What is the target, and where does the binder sit? The target is Peptidase M15A, possibly one domain of it, from a family of enzymes known for cutting bacterial cell-wall peptides. The site mixes several kinds of surface. Target residues F23, V24 and R27 lie on a helix beside the loop residues K21 and S22. Nearby are Y76 and I77 on another helix, the loop residues S63, P64 and N65, and the acidic E94. Further along come Y120, D122, a polar stretch from N125 to G129, and W130 on a strand.

Target sequence: MSKWDSDTKLSQNFKLKEFEKSFVAKRKNIDNCVHDKETFKNLERLCKNIVQPIRNHFKIPFSPNSAYRSITLNRYIGSSDTSQHVLGQAVDLEIPRVSNQDLFDYVKNELNFDQVILEYYDGVNPNSGWVHISYVSDKDNRNRAMTFDGTHYRIVED

The binder is a 65-residue miniprotein with three helices; the first two make most of the contacts.

Starting binder sequence: MSEKDARKELVELFLETIGALRRRGASESEIRRTIKKVRRLMSESKDNGSLSKLQAGIRYLRQLR

Structure prediction before any mutation:
């Protein structure tokens, strides 16, 4: 049971439930609601510092592909226990009519972020995969930009 | 089902399927083929706007499970 109302806002255009939504969780009857204050605060910071600025810049409505994953959901999917999705610090995004490359470049060049990753990038198509973005805090963000092709991570320099 | 919802489902099912393949000891070549196919379908659907391609990807992944 979530401690927060389903319509709780994280920012002007985004509600908590959009960050909790998971088709896998629903299908497998896994609880993917946020239950602790620290995770909620992480999602709020992520939304206010990353997701809302992206929405303001591109001016196109969207919702995250994936964001918060409870430890149960995360393990079921086969992801590491150390995933920032478990902490409410990460979001996977795609925006209609905006290439993943353009979204990645905007975040990399204009925002303060922990990691931005072109996930499952084929090295050619600017629309391959999706964009993973994390936020920790103004002080602790690494501002690390990478691509991941399904096997190897590669750092993207300025 | 909207294209937006189909895309979300495809991404999650993709991650779930890769995890399942690894747990059952699937070969690296099978995992790479799965990645290549789904990545291509996602790119093509965004370029051409086709719900049917996303649904084909979902069907493909369900058959691997």
């Amino acid at each position: 049971m979530s401690k927060w109302d389903s319509d709780t806002k994280l920012s002007q255009n985004f509600k908590l439930k959009e960050f909790e939504k998971s088709f896998v969780a629903k299908r497998k009857n896994i609880d993917n609601c946020v239950h602790d204050k620290e995770t909620f605060k992480n999602l709020e910071r992520l939304c206010k510092n990353i997701v809302q600025p992206i929405r303001n810049h591109f001016k196109i409505p969207f919702s995250p592909n994936s964001a918060y994953r409870s430890i149960t959901l995360n393990r079921y999917i086969g992801s590491s226990d150390t995933s920032q999705h478990v902490l409410g610090q990460a979001v996977d995004l795609e925006i209609p009519r905006v290439s993943n490359q353009d979204l990645f470049d905007y975040v990399k060049n204009e925002l303060n972020f922990d990691q931005v990753i072109l996930e499952y990038y084929d090295g050619v198509n600017p629309n391959s995969g999706w964009v993973h973005i994390s936020y920790v805090s103004d002080k602790d963000n690494r501002n690390r930009a990478m691509t991941f092709d399904g096997t190897h991570y590669r750092i993207v320099e300025d | 089902m909207s294209e937006k919802d189909a895309r979300k489902e495809l991404v999650e099912l993709f991650l779930e399927t890769i995890g399942a393949l690894r747990r059952r000891g699937a070969s690296e070549s099978e995992i790479r083929r799965t990645i290549k196919k789904v990545r291509r379908l996602m790119s093509e659907s965004k370029d051409n706007g086709s719900l049917s391609k996303l649904q084909a990807g979902i069907r493909y992944l369900r058959q691997l499970r």

How are the effects known? Structures and outcomes alike are computed, not measured, and are judged at the predicted binding interface. Each variant is compared with the parent, meaning the best design so far, and replaces it only if it is predicted to be better.

## Positions 12 and 46

Is predicted binding impaired by E to L at position 12 together with K to S at position 46? In the parent, here the starting design, E12 on helix 1 hydrogen-bonds to target S22 and to the backbone of F23, and packs against S22 and V24. K46 on helix 2 hydrogen-bonds to N100 and the backbone of V98, and packs against N127.

Yes, severely impaired, by prediction, so the parent stays. The model finds no trustworthy arrangement for this variant, so its new contacts can't be read. A likely reason is that leucine, being nonpolar, cannot replace E12's hydrogen bonds, though the two mutations are not separated.

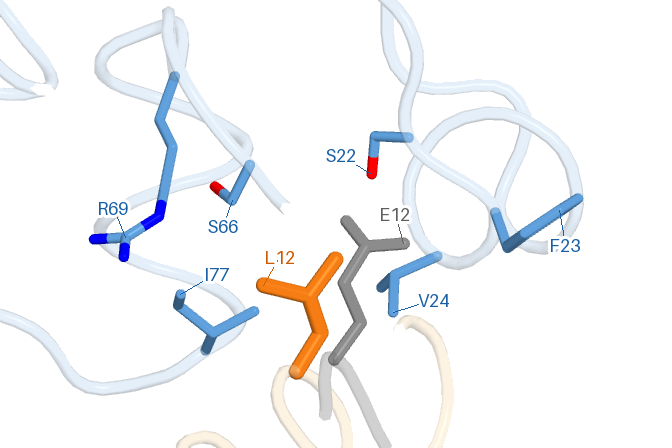
Close-up of E to L at position 12, with the old side chain gray, the new one orange and target residues, including S22, F23 and V24, blue. Throughout, dashed lines are the polar contacts of just the one model drawn; the discussion ignores those that don't recur across predictions.

## Positions 23 and 56

How does R to Q at position 23, joined by A to E at position 56, rate as a change to predicted binding? R23, late in helix 1, hydrogen-bonds to the backbone of target Y76. A56, on helix 3, has no steady contact with the target.

Beneficial, most likely: the variant is predicted to be better and becomes the parent. Yet Q23 loses the contact with Y76, and E56 gains none. Elsewhere, K46 picks up packing on S99 and drops its hydrogen bond to N100. These contacts don't explain the gain.

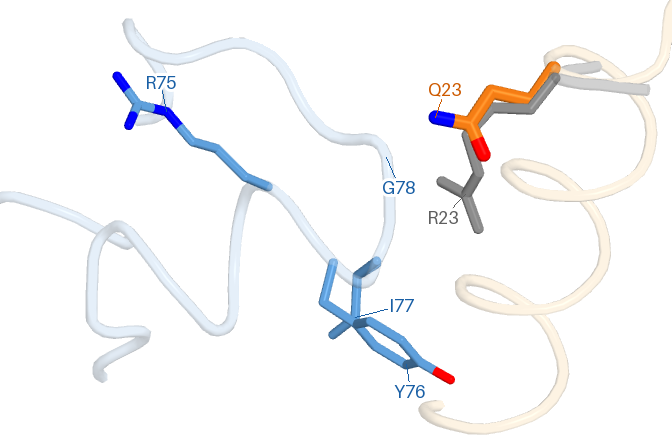
Close-up of R to Q at position 23, with target residues R75, Y76, I77 and G78.

## Positions 8, 12, 15 and 43

Real talk: are K to W at position 8, E to Y at position 12, L to Y at position 15 and S to E at position 43 bad news for predicted binding? On helix 1, K8 hydrogen-bonds to the backbone of K21, P64 and N65 and packs on K21, F23 and N65. E12 holds S22 and the backbone of F23 and V24, while L15 packs on W130. S43, on helix 2, only grazes N125, N127 and S128.

Yes, predicted binding suffers greatly, and the parent stays. No reliable placement emerges, so the new contacts are unknown. Tyrosine lacks the negative charge of E12, which may contribute, but four mutations arrive together and none can be singled out.

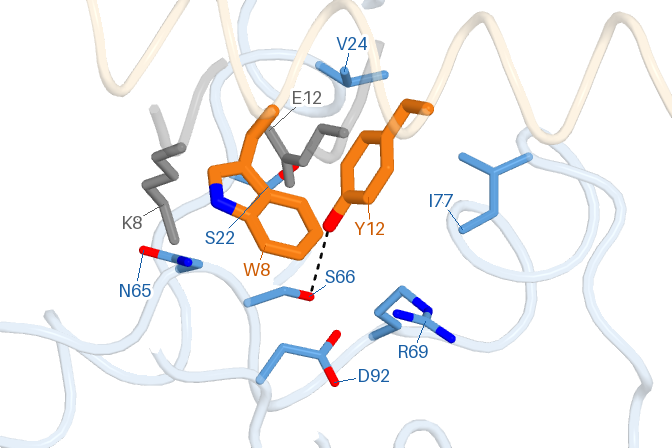
Close-up of K to W at position 8 and E to Y at position 12, with target residues including S22, V24 and N65.

## Positions 4, 9, 12 and 43

Relative to the parent, is the variant with K to P at position 4, E to R at position 9, E to N at position 12 and S to Y at position 43 predicted to bind more tightly or more loosely? K4 and E9, on helix 1, pack on S63 and F23 respectively. E12 makes its usual hydrogen bonds around S22, and S43 makes only light contact near N125.

Much looser, by prediction; the parent stays. P4 loses S63, R9 keeps F23, and Y43 packs on N125 and N127. N12 is left with glancing contacts, and the whole pose shifts, costing D5 and K8 some of theirs. Asparagine is shorter than glutamate and uncharged, a plausible part of the loss.

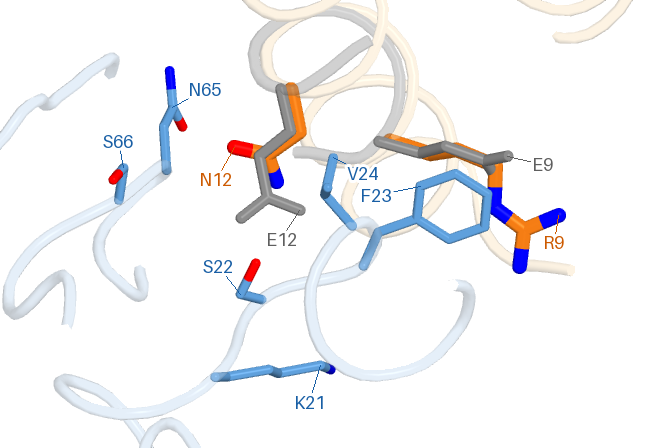
Close-up of E to N at position 12 and E to R at position 9, with target residues including S22, F23 and V24.

## Positions 5, 8, 22 and 28

In which direction do D to T at position 5, K to Y at position 8, R to L at position 22 and E to Y at position 28 push predicted binding? D5 forms a salt bridge with target K21 and packs on F23. K8 sits beside the same residues and hydrogen-bonds to nearby backbone. R22, also on helix 1, hydrogen-bonds to the backbone of G150, while E28 on helix 2 has no steady contact.

Sharply downward, and the parent stays. The prediction doesn't settle on a dependable pose, leaving the new contacts unreadable. Threonine carries no charge to pair with K21, which may matter, but the bundle hides each mutation's share.

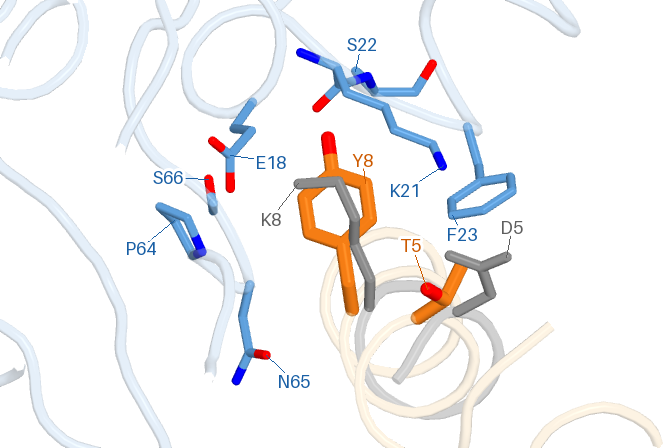
Close-up of K to Y at position 8 and D to T at position 5, the variant laid onto the earlier design's pose, with target residues including K21, F23 and N65.

## Positions 13, 16, 28 and 47

Is predicted binding impaired by L to A at position 13, E to Q at position 16, E to A at position 28 and D to E at position 47? On helix 1, L13 just reaches R27, while E16 has a salt bridge with R27 and both packs on and hydrogen-bonds to Y76. E28 is free of the target; D47, on helix 2, hydrogen-bonds to N127.

Yes, impaired, by prediction, and the parent stays. A13 and A28 have no steady contact, Q16 packs on Y76 and I77, and E47 merely skims N125 and N127. E9 gains a salt bridge with R27, and S43 a hydrogen bond to N125. The likely cost is that neutral glutamine cannot pair with R27's positive charge.

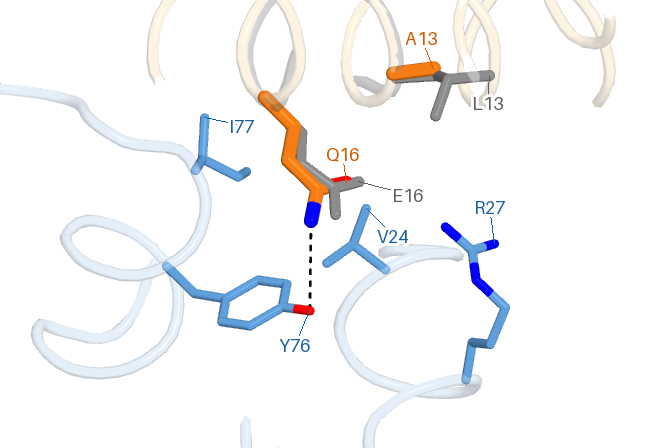
Close-up of E to Q at position 16 and L to A at position 13, with target residues V24, R27, Y76 and I77.

## Positions 13, 16 and 47

How do L to V at position 13, E to Q at position 16 and D to V at position 47 rate together as a change to predicted binding? The parent is unchanged, so L13 again touches R27 lightly, E16 pairs with R27 and holds Y76, and D47 hydrogen-bonds to N127.

Harmful, most likely, and the parent stays. V13 brushes V24, Q16 keeps packing on Y76 and I77 without the salt bridge, and V47 only skims N127. K8 trades packing on K21 for packing on S63, and K46 leaves S99. Valine cannot hydrogen-bond through its side chain, so the loss at N127 may add to the lost charge at position 16.

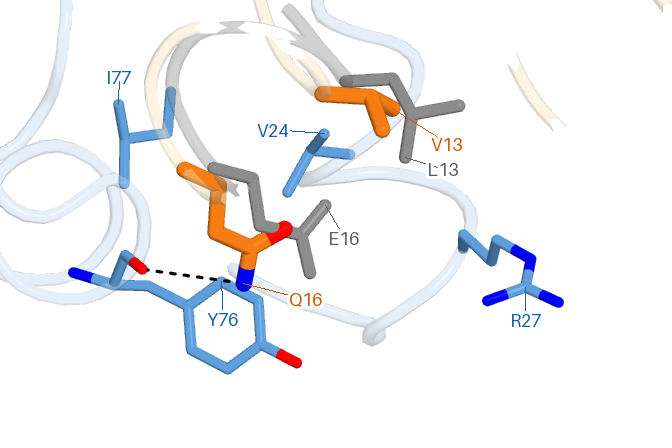
Close-up of E to Q at position 16 and L to V at position 13, with target residues V24, R27, Y76 and I77.

## Positions 4, 19, 23 and 60

Real talk: are K to E at position 4, G to A at position 19, Q to R at position 23 and Y to F at position 60 bad news for predicted binding? K4, near the start of helix 1, packs on S63. G19 barely meets I77, Q23 has no steady contact, and Y60 on helix 3 is away from the target.

No, good news: predicted binding rises, and this variant becomes the parent. E4 hydrogen-bonds to the backbone of S63, A19 packs on I77, and R23 regains its hydrogen bond to the backbone of Y76. F60 still touches nothing. K8 and E12 each lose a backbone contact. Alanine's small nonpolar side chain plausibly suits I77, though credit can't be divided.

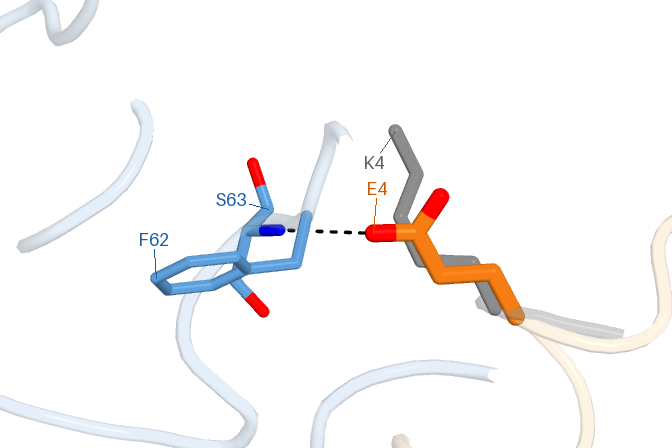
Close-up of K to E at position 4, with target residues F62 and S63.

## Positions 5, 12, 47 and 65

Relative to the parent, is the variant with D to V at position 5, E to I at position 12, D to N at position 47 and R to Y at position 65 predicted to be a tighter or a looser binder? D5 pairs with K21 and packs on F23, and E12 holds S22 and the backbone of F23. D47 hydrogen-bonds to N125 and N127. R65, in the end loop, lies near the like-charged R27.

Far looser, by prediction, so the parent stays. V5 has no steady contact, I12 keeps only V24, and N47 keeps only N127. Y65 does gain a hydrogen bond to Y76, and R7 gains two to the backbone of N127 and G129. The nonpolar residues at positions 5 and 12 likely cost the polar contacts with K21 and S22.

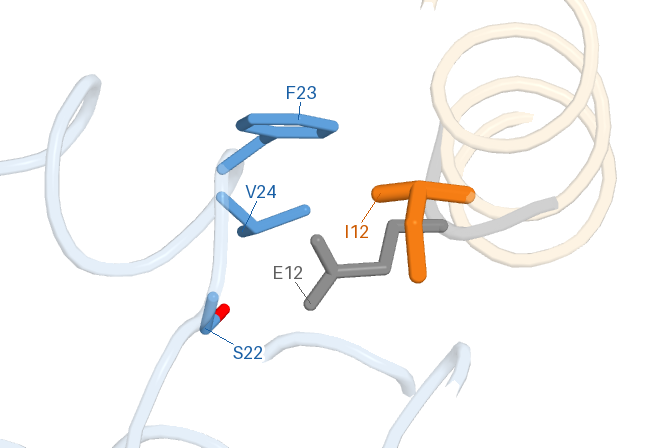
Close-up of E to I at position 12, with target residues S22, F23 and V24.

## Positions 8 and 19

In which direction do K to E at position 8 and A to G at position 19 push predicted binding? K8 packs on F23, S63 and N65; A19, further along helix 1, packs on I77.

Downward, and the parent stays. E8 gains a salt bridge with K21 and still packs on F23 and N65, but leaves S63. G19 has no steady contact. Since glycine has no side chain to cover I77, its loss may outweigh the new charge pair, though the two mutations are not tested apart.

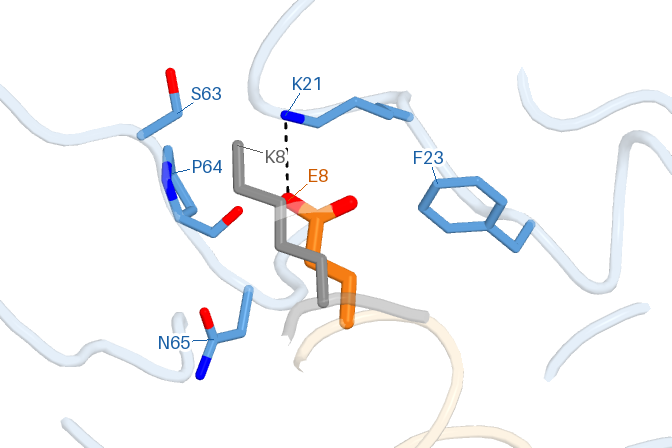
Close-up of K to E at position 8, with target residues K21, F23, S63, P64 and N65.

## Positions 7, 20 and 65

Is predicted binding impaired by R to K at position 7, A to I at position 20 and R to Q at position 65? R7 on helix 1 forms a salt bridge with target E94. A20 has no steady contact, and R65 sits close to R27, positive near positive.

Not at all; it's predicted to be enhanced, and the variant becomes the parent. K7 keeps the salt bridge with E94, I20 lightly touches Y76, and Q65 brushes R27. Removing a positive charge near R27 may ease repulsion, but the three mutations share the credit.

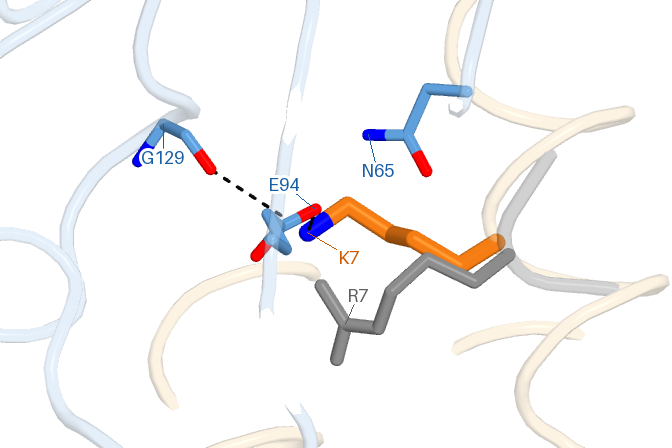
Close-up of R to K at position 7, with target residues N65, E94 and G129.

## Positions 12, 23 and 39

How do E to K at position 12, R to F at position 23 and R to W at position 39 rate as a change to predicted binding? E12 and R23 make the hydrogen bonds already described, to S22 and F23 and to Y76. R39, on helix 2, packs on Y120 and D122 and hydrogen-bonds to the backbone of D149.

Very harmful, most likely, and the parent stays. The model gives no pose worth trusting, so what the new residues touch is unclear. Lysine reverses the charge of E12 close to the positive K21, a plausible contributor among three.

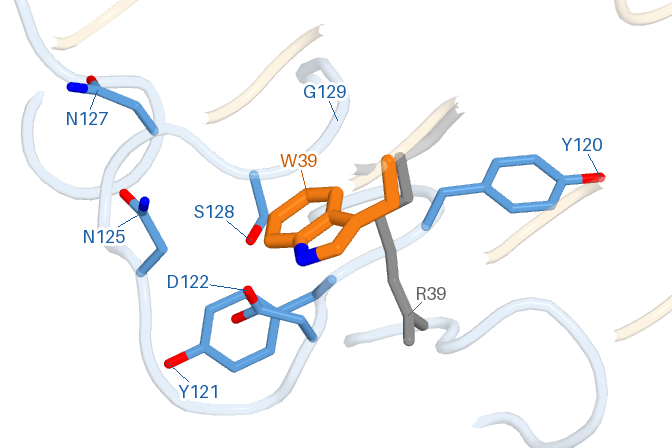
Close-up of R to W at position 39, the variant laid onto the earlier design's pose, with target residues including Y120, D122 and S128.

## Positions 19, 23 and 39

Real talk: are A to V at position 19, R to H at position 23 and R to K at position 39 bad news for predicted binding? A19 packs on I77, R23 reaches the backbone of Y76, and R39 holds Y120, D122 and the backbone of D149.

Yes, predicted binding suffers badly, and the parent stays. V19 and K39 keep their predecessors' contacts, while H23 has no steady one. L15 leaves W130, E16 leaves V24, and D47 loses N125. Lost nonpolar packing on W130 may contribute, but the contacts don't fully account for so large a drop.

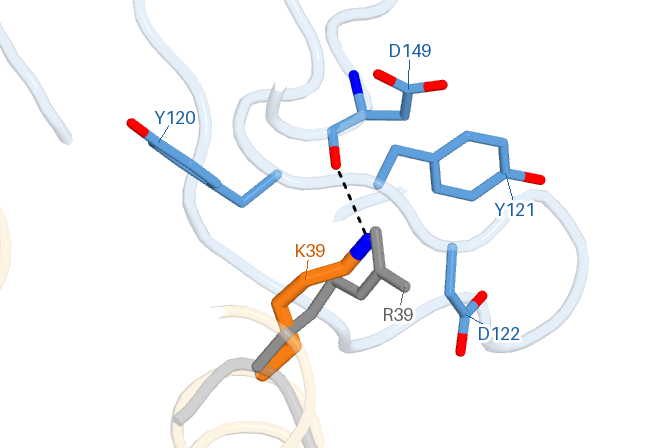
Close-up of R to K at position 39, with target residues Y120, Y121, D122 and D149.

## Positions 14 and 39

Relative to the parent, is the variant with F to I at position 14 and R to L at position 39 predicted to bind more tightly or more loosely? F14, on helix 1, packs on Y120 and W130. R39 packs on Y120 and D122 and hydrogen-bonds to the backbone of D149.

Much looser, by prediction; the parent stays. With no credible pose, the new contacts stay unknown. Leucine has no polar group to replace R39's hydrogen bond, and isoleucine is not aromatic; either could matter.

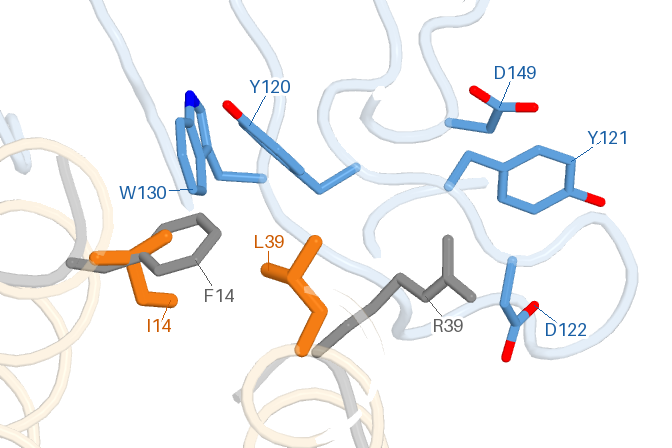
Close-up of R to L at position 39 and F to I at position 14, the variant laid onto the earlier design's pose, with target residues including Y120, D122 and W130.

## Positions 8, 13, 14 and 16

In which direction do K to R at position 8, L to I at position 13, F to I at position 14 and E to K at position 16 push predicted binding? K8 packs on F23, S63 and N65, L13 grazes V24 and R27, and F14 packs on Y120 and W130. E16 pairs with R27 and holds V24 and Y76.

Steeply downward, and the parent stays. R8 stays near K21 and N65 but leaves F23, I13 has no steady contact, and I14 still packs on both aromatics. K16 hydrogen-bonds to the backbone of Y76 but cannot pair with R27, since both are positive. That lost pairing is a likely cost, alongside the loss of K7's salt bridge with E94.

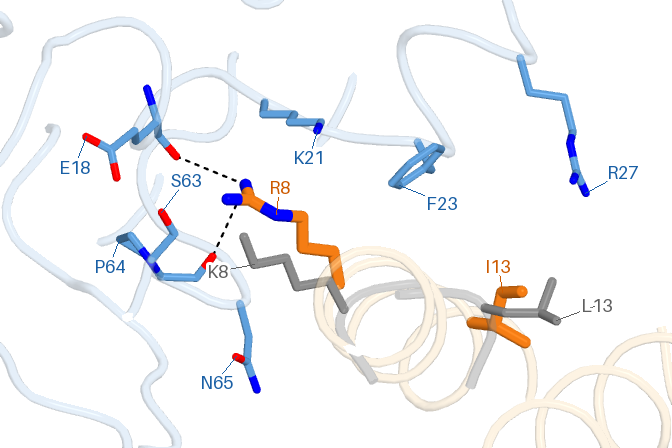
Close-up of K to R at position 8 and L to I at position 13, with target residues including K21, F23, R27 and N65.

## Positions 5, 9 and 12

Is predicted binding impaired by D to P at position 5, E to M at position 9 and E to T at position 12? D5 pairs with K21, E9 packs on F23, and E12 holds S22 and the backbone of F23.

Yes, heavily impaired, by prediction, and the parent stays. The computed arrangement is too uncertain to show new contacts. All three mutations remove a negative charge near the positive K21, which may be part of the reason.

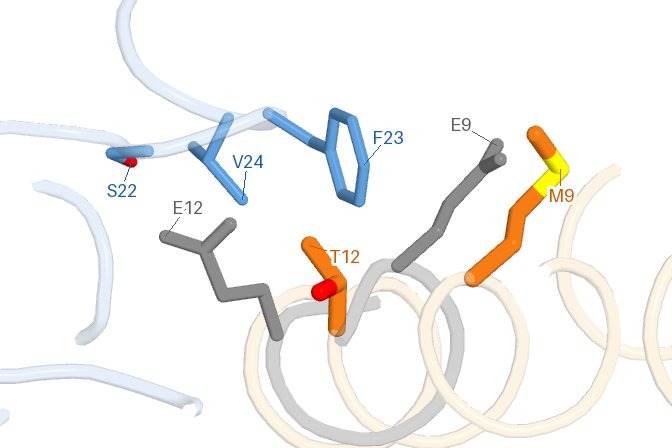
Close-up of E to T at position 12 and E to M at position 9, with target residues S22, F23 and V24.

## Positions 3 and 58

How do E to F at position 3 and I to M at position 58 rate as a change to predicted binding? Neither E3, at the start of helix 1, nor I58, on helix 3, has a steady contact with the target.

Beneficial, most likely, and the variant becomes the parent. F3 and M58 still touch nothing. Elsewhere, E4 swaps its hydrogen bond at S63 for packing on P96, and K46 gains a salt bridge with E94. That pairing of opposite charges may help, but how the mutations bring it about isn't clear from the contacts.

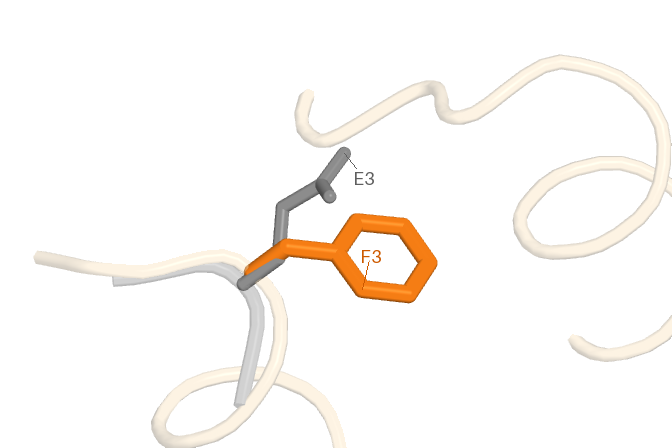
Close-up of E to F at position 3; no target residue is close enough to be drawn.

## The overall best

Which design comes out on top? The last variant, with F3 and M58, is the overall best and is predicted to be far better than the starting design.

Final binder sequence: MSFEDAKKELVELFLETIAILRRRGASESEIRRTIKKVRRLMSESKDNGSLSKLQEGMRFLRQLQ

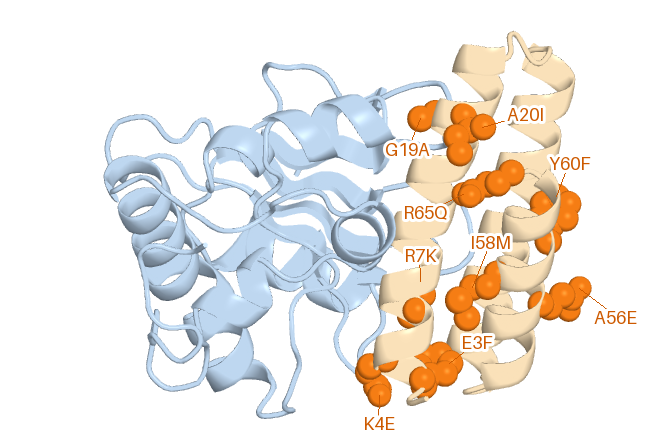
The whole final complex, with the target pale blue, the binder pale orange and the side chains that differ from the start shown as orange spheres.

## What this target wants

What do the predictions favor in a binder for this site? Above all, an acid at position 12, reaching S22 and the backbone of F23. Leucine, tyrosine, asparagine, isoleucine, lysine and threonine all appear there in variants that fare far worse, though always with other mutations. Acids at positions 5 and 16 also look worth keeping, to pair with K21 and R27. At position 8, lysine is the safest choice seen; its replacements all sit in losing bundles.

Which positions want nonpolar side chains? Positions 11, 14 and 15 face W130, with F14 also meeting Y120. At position 19, alanine fits I77 better than glycine does in the variants tried, and valine shows no advantage.

Where does positive charge belong? At positions 7 and 46, near E94, and at position 39, where arginine holds Y120, D122 and the backbone of D149. D47 suits the asparagines N125 and N127. Position 23 remains open, since both losing and regaining its arginine accompany predicted gains.

What is best avoided? Stripping the acids from helix 1, or placing positive charge near K21 and R27 without a compensating contact. Because most mutations are tested in groups, these are leanings, not proven rules.